Biochemist: The target is an archaeal translation initiation factor 5A-like N-terminal domain-containing protein.

Target sequence: MKKSAKEIKKDDEILVAGKKCKVLGIEISDIGKHGKSKVRLELLTPENEKLVIIRPDDYPFEVV

Starting antibody Fv: VH: EVQLVQSGAEVKKPGASVKVSCKASGYTFTFQIIHWVRQAPGQGLEWIGYIDLGNGGTTYRRKFQGRVTMTADTSTSTVYMELSSLRSEDTAVYYCARIDVLLSDFPFLHYWGQGTLVTVSS VL: DVQVTQSPSSLSASVGDRVTITCRSSQSLQYSSDFNLLSWYLHKPGKAPQLLIYEASTRASGVPDRFSGSGSGTDFTLTISSLQPEDFATYYCQQALSLPLTFGQGTKVEIK

Structural biologist: Every structure and binding outcome here is computed, and none has been measured.

Biochemist: Numbering sequentially along each chain, the first candidate is heavy-chain T30->E, where threonine grazes target K19 and E47. What happens to binding?

Structural biologist: It is predicted to weaken, so the starting design remains the baseline. No reliable pose emerges, though repulsion between the new glutamate and target E47 is a plausible cause.

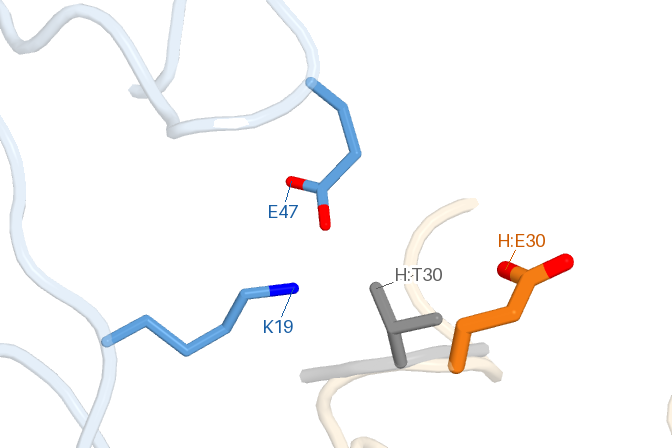
Heavy-chain T30->E overlaid on the earlier pose, with the old side chain gray, the new one orange, and target K19 and E47 blue. Each close-up shows one of several predicted models, with close polar atoms joined by dashes; the text goes by what most predictions agree on, which may be fewer bonds.

Biochemist: Next is heavy-chain D105->W + F106->L. The aspartate contacts target V16, forms a salt bridge with R55, and hydrogen-bonds with A17 and Y59. The phenylalanine rests against Y59. Is this a worse binder than the baseline?

Structural biologist: Yes, it is predicted to bind far worse, with no dependable pose. Tryptophan may be too bulky, or leucine a poor substitute for the ring, but their effects can't be separated.

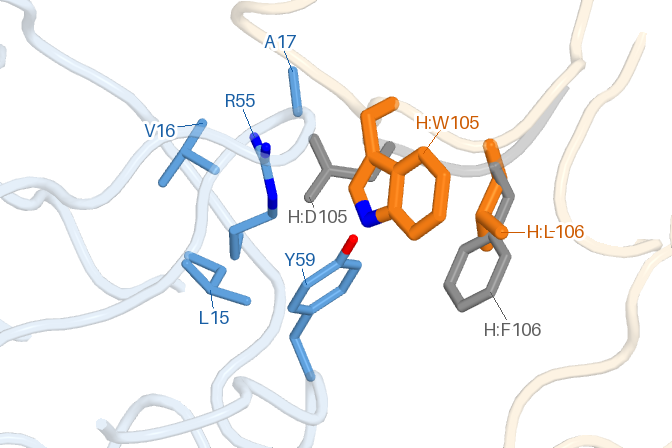
Heavy-chain D105->W + F106->L overlaid on the earlier pose, near target V16, R55 and Y59.

Biochemist: Suppose we swap in heavy-chain S104->G, where serine brushes target R55 and Y59. Is that an upgrade?

Structural biologist: Yes, a predicted upgrade, and the new baseline. Glycine keeps those faint contacts. Heavy-chain T30 gains a hydrogen bond to target E49, and heavy-chain F31 and V101 gain packing against target A17 and L51, respectively. Heavy-chain D105 loses its bond to A17, while light-chain D34 escapes a like-charge encounter with target D58. A more flexible loop may allow this resettling.

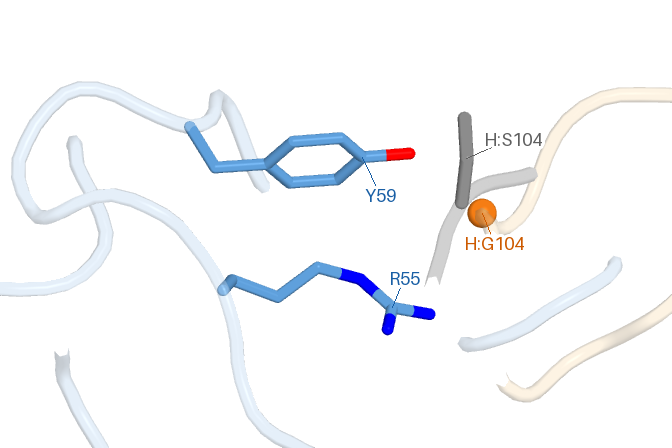
Heavy-chain S104->G beside target R55 and Y59.

Biochemist: Take heavy-chain F31->H + N55->G + light-chain F35->M. Heavy-chain F31 covers target V16, A17, K19, C21, T45 and L51, and heavy-chain N55 just reaches target E47. Light-chain F35 lies against target Y59 and P60. Does the hold loosen?

Structural biologist: Yes, the predicted hold is greatly reduced, and the pose is uncertain. Removing aromatic, nonpolar packing from two patches probably hurts, though no single mutation can be blamed.

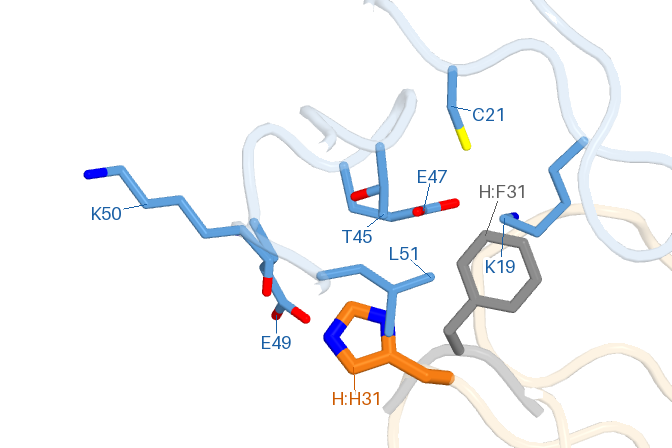
Heavy-chain F31->H among target K19, C21, T45 and L51.

Biochemist: Light-chain E55->V replaces a glutamate that skims target Y59. Beneficial, detrimental or neutral?

Structural biologist: Strongly detrimental in the prediction, with no trustworthy pose. So faint a contact doesn't explain so large a loss.

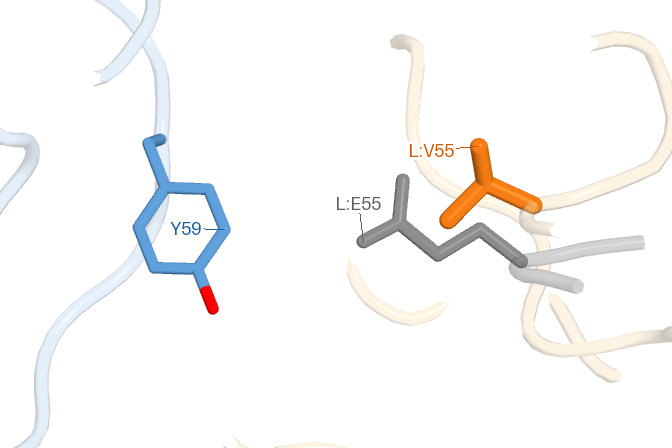
Light-chain E55->V beside target Y59.

Biochemist: In the baseline, heavy-chain D105 contacts target V16 and Y59 and pairs with R55, while light-chain Y31 leans on target K2 and P60. What happens with heavy-chain D105->P + light-chain Y31->F?

Structural biologist: Predicted binding is roughly unchanged, so the baseline stays. Proline loses the salt bridge but adds packing against target F61 and a backbone hydrogen bond with A17. The phenylalanine also reaches F61 and bonds to K2 through its backbone. Gains and losses may cancel.

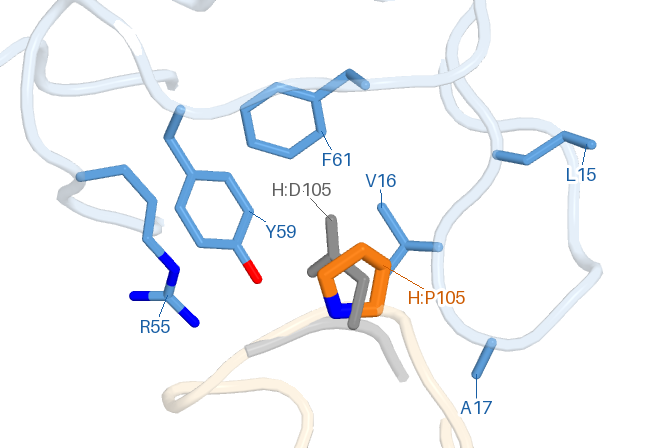
Heavy-chain D105->P near target V16, A17, R55, Y59 and F61.

Biochemist: Starting from those same contacts, is heavy-chain D105->V + light-chain Y31->D worse than the baseline?

Structural biologist: Yes, it is expected to bind much worse, and no convincing pose appears. The salt bridge seems dispensable given the previous candidate, so I suspect the loss of the ring against target P60. Valine could also contribute.

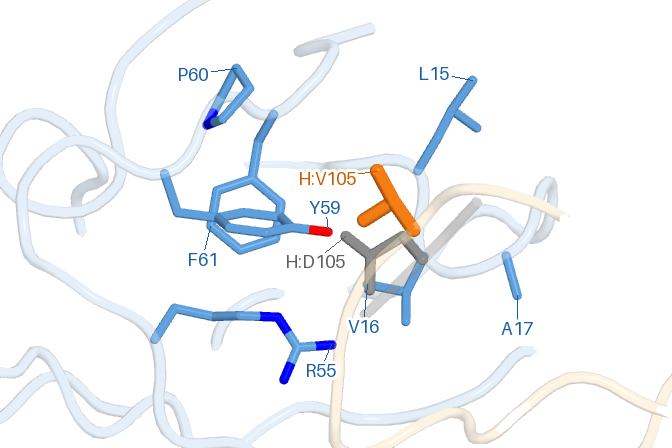
Heavy-chain D105->V overlaid on the earlier pose, near target V16, R55 and Y59.

Biochemist: Suppose we try heavy-chain F29->S + F31->I. F29 has no consistent target contact, while F31 covers the patch around target V16 and L51. Is that an upgrade?

Structural biologist: Yes, a large predicted upgrade, and it becomes the baseline. Serine grazes target L51, isoleucine contacts only K19, T45 and L51, and heavy-chain T30 loses its bond to target E49. These contacts don't explain the gain. Perhaps the loop adopts a more favorable shape.

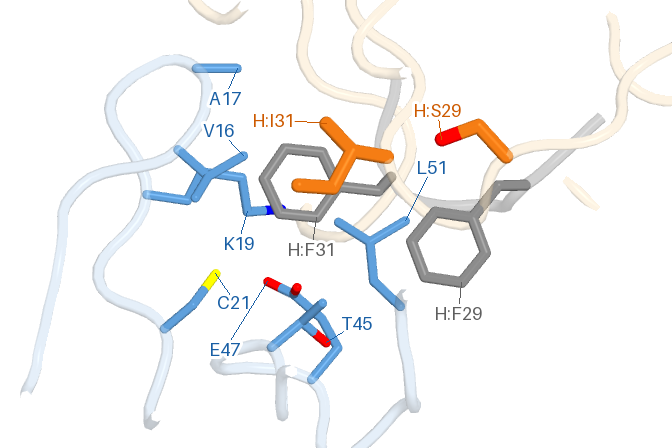
Heavy-chain F29->S + F31->I near target K19, T45 and L51.

Biochemist: Now heavy-chain I31->F + G104->S + D105->T. Isoleucine has the contacts you just gave, glycine brushes target R55 and Y59, and aspartate still engages V16, R55 and Y59. Is the hold reduced?

Structural biologist: No, the modelled hold becomes firmer, making this the baseline. Phenylalanine regains target V16 and C21, and serine hydrogen-bonds to Y59. Threonine gives up the salt bridge but adds F61 packing and a backbone bond with A17. Light-chain Y31 and E55 gain hydrogen bonds to target E62 and Y59, respectively. Broader packing and extra hydrogen bonds probably help together.

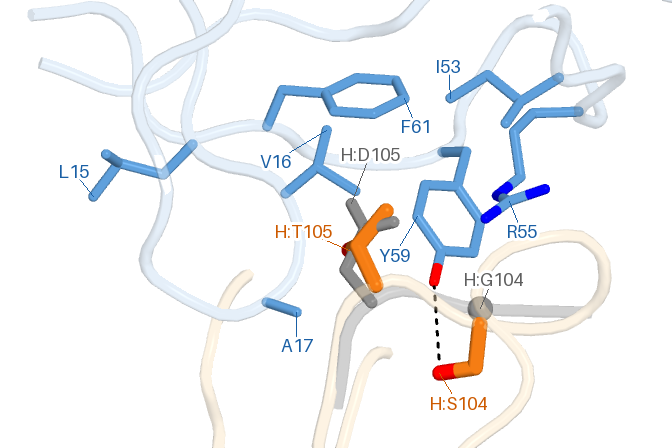
Heavy-chain G104->S + D105->T near target A17, R55, Y59 and F61.

Biochemist: Heavy-chain I99->L changes a residue just within reach of target A17. Which label fits: beneficial, detrimental or neutral?

Structural biologist: Detrimental, by prediction, so isoleucine stays. Leucine sits more closely against A17, and heavy-chain I33 gains packing with target K19. The added contacts don't account for the decline, though leucine's different branching might disturb the loop's base.

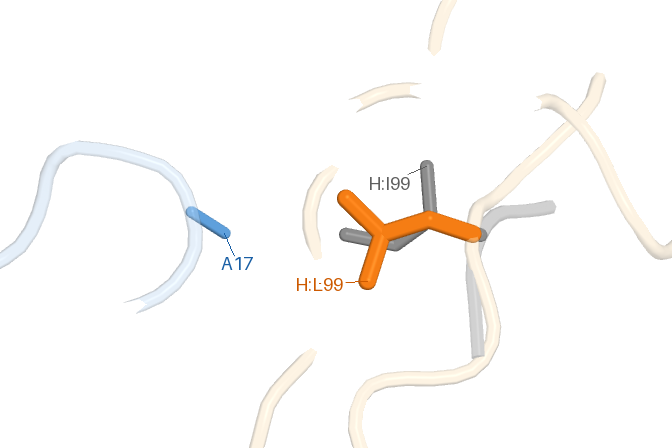
Heavy-chain I99->L beside target A17.

Biochemist: Consider heavy-chain T105->D + P107->F + light-chain Y31->F. Threonine engages target V16, A17, Y59 and F61, and proline makes no lasting contact. Tyrosine rests on target K2 and P60 and bonds to the E62 backbone. What happens to binding?

Structural biologist: It is predicted to improve, and all three mutations enter the baseline. Aspartate keeps threonine's partners and restores the salt bridge to target R55. Heavy-chain F107 meets target A17, while light-chain F31 spans target K2, P60, F61 and E62. Heavy-chain T30 also regains its bond to target E49. The likely benefit is charge pairing combined with wider nonpolar coverage.

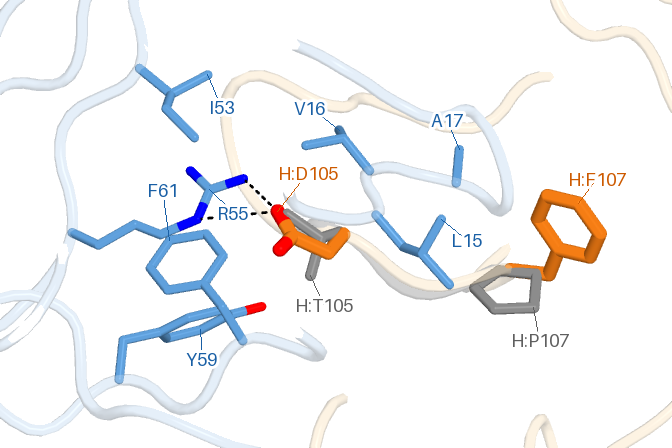
Heavy-chain T105->D + P107->F near target V16, A17, R55 and Y59.

Biochemist: Next comes heavy-chain I33->F + light-chain F31->Y + F35->L. Isoleucine skims target A17 and K19, light-chain F31 spans the patch you just described, and light-chain F35 contacts target Y59 and P60. Is this worse than the baseline?

Structural biologist: Yes, computed binding is worse. The new phenylalanine presses against A17 and K19, and leucine keeps Y59 and P60, but tyrosine loses F61 and E62. Several heavy-chain packing contacts disappear, and light-chain D34 approaches the similarly charged target D58. Together, these changes may outweigh the added packing.

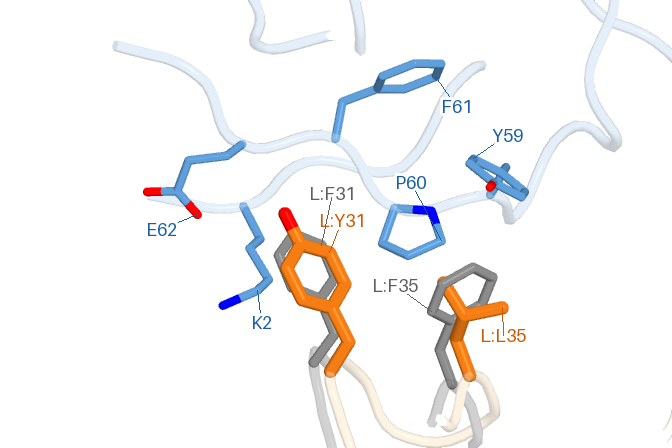
Light-chain F31->Y + F35->L near target K2, Y59, P60, F61 and E62.

Biochemist: Suppose we use heavy-chain D52->T + G54->N + light-chain E55->D. The aspartate forms a salt bridge with target K19 near E47, the glycine grazes E47, and the glutamate packs and hydrogen-bonds with target Y59. Would that be an upgrade?

Structural biologist: No, a steep predicted downgrade, without a credible pose. Threonine cannot keep the salt bridge, the shorter acid may miss Y59, and asparagine may strain the loop. Any of these could matter.

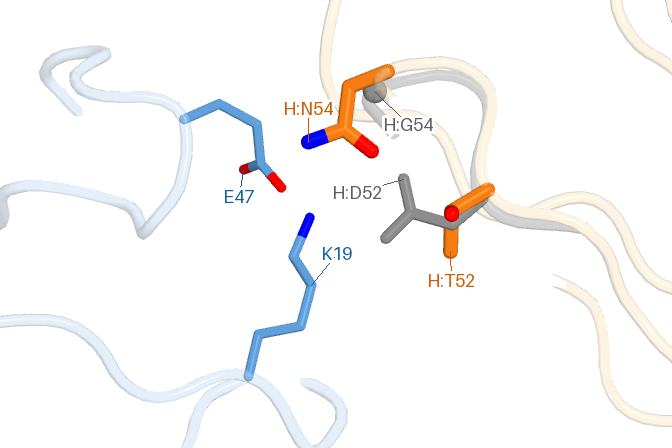
Heavy-chain D52->T + G54->N overlaid on the earlier pose, near target K19 and E47.

Biochemist: Heavy-chain T30->I + N55->S replaces residues that hydrogen-bond to target E49 and E47, respectively. Does that weaken the hold?

Structural biologist: Yes, the predicted hold is much weaker. The pose shifts, leaving isoleucine without a stable contact and serine brushing target E27. Heavy-chain F31 and V101 lose target V16, and light-chain E55 loses its bond to target Y59. The original polar pair may help position the antibody.

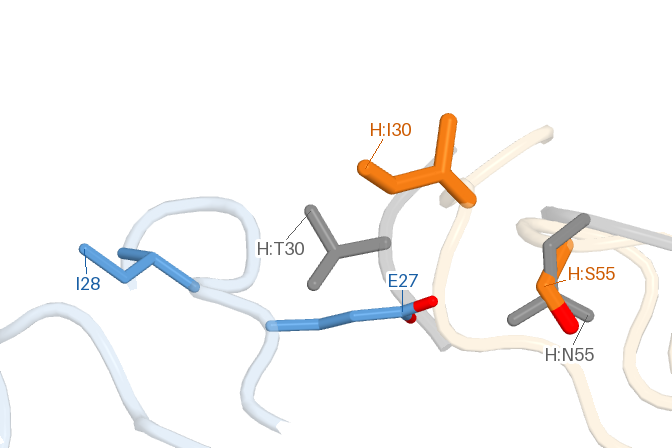
Heavy-chain T30->I + N55->S near target E27 and I28, with the old binder overlaid on the new pose.

Biochemist: Heavy-chain L102->S alters a residue whose backbone hydrogen-bonds to target R55. Is it beneficial, detrimental or neutral?

Structural biologist: It is predicted to be severely detrimental, with no clear pose. Serine could make the same backbone bond, so that contact doesn't explain it. Leucine's nonpolar bulk may support the loop.

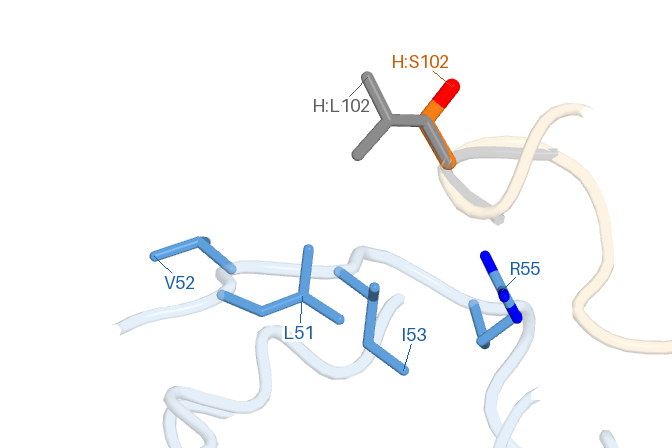
Heavy-chain L102->S overlaid on the earlier pose, near target L51, I53 and R55.

Biochemist: Which design is best overall?

Structural biologist: The one carrying heavy-chain F29->S + P107->F + light-chain Y31->F, since the other accepted mutations cancel out. It has a confidently modelled interface and is predicted to bind far better than the start.

Its sequence: VH: EVQLVQSGAEVKKPGASVKVSCKASGYTSTFQIIHWVRQAPGQGLEWIGYIDLGNGGTTYRRKFQGRVTMTADTSTSTVYMELSSLRSEDTAVYYCARIDVLLSDFFFLHYWGQGTLVTVSS VL: DVQVTQSPSSLSASVGDRVTITCRSSQSLQFSSDFNLLSWYLHKPGKAPQLLIYEASTRASGVPDRFSGSGSGTDFTLTISSLQPEDFATYYCQQALSLPLTFGQGTKVEIK

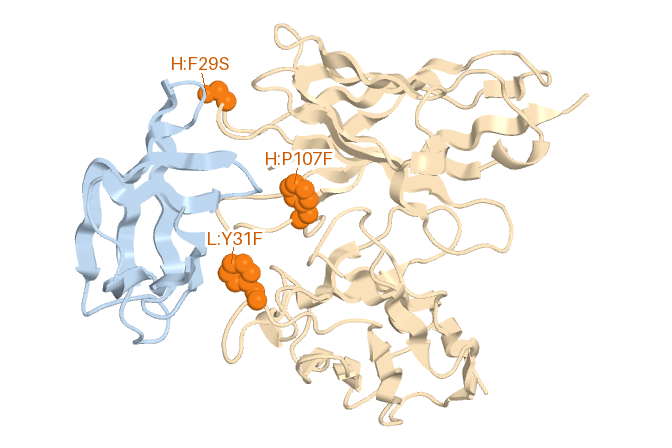
The final complex, with the target pale blue, the binder pale orange, and side chains that differ from the start as orange spheres.

Biochemist: So what does this target want from a binder?

Structural biologist: The predictions favor nonpolar coverage of two patches. Heavy-chain F31, V101 and F107 cover the region around target V16, A17 and L51, with isoleucine also accommodated at heavy-chain 31. Aromatic rings at light-chain 31 and 35 and heavy-chain 106 cover target Y59 through F61.

They also favor polar partners around those patches: heavy-chain T30, D52 and N55 for target E49, K19 and E47, respectively, and light-chain E55 for target Y59. Heavy-chain D105 pairs with target R55, although threonine and proline are tolerated in some combinations. Serine at heavy-chain 29 accompanies a large gain but is never tested alone.

The predictions argue against glutamate at heavy-chain 30, leucine at 99, serine at 102, and valine at light-chain 55. Combinations that put polar residues in place of interface rings, or strip away the surrounding hydrogen bonds, are also best avoided.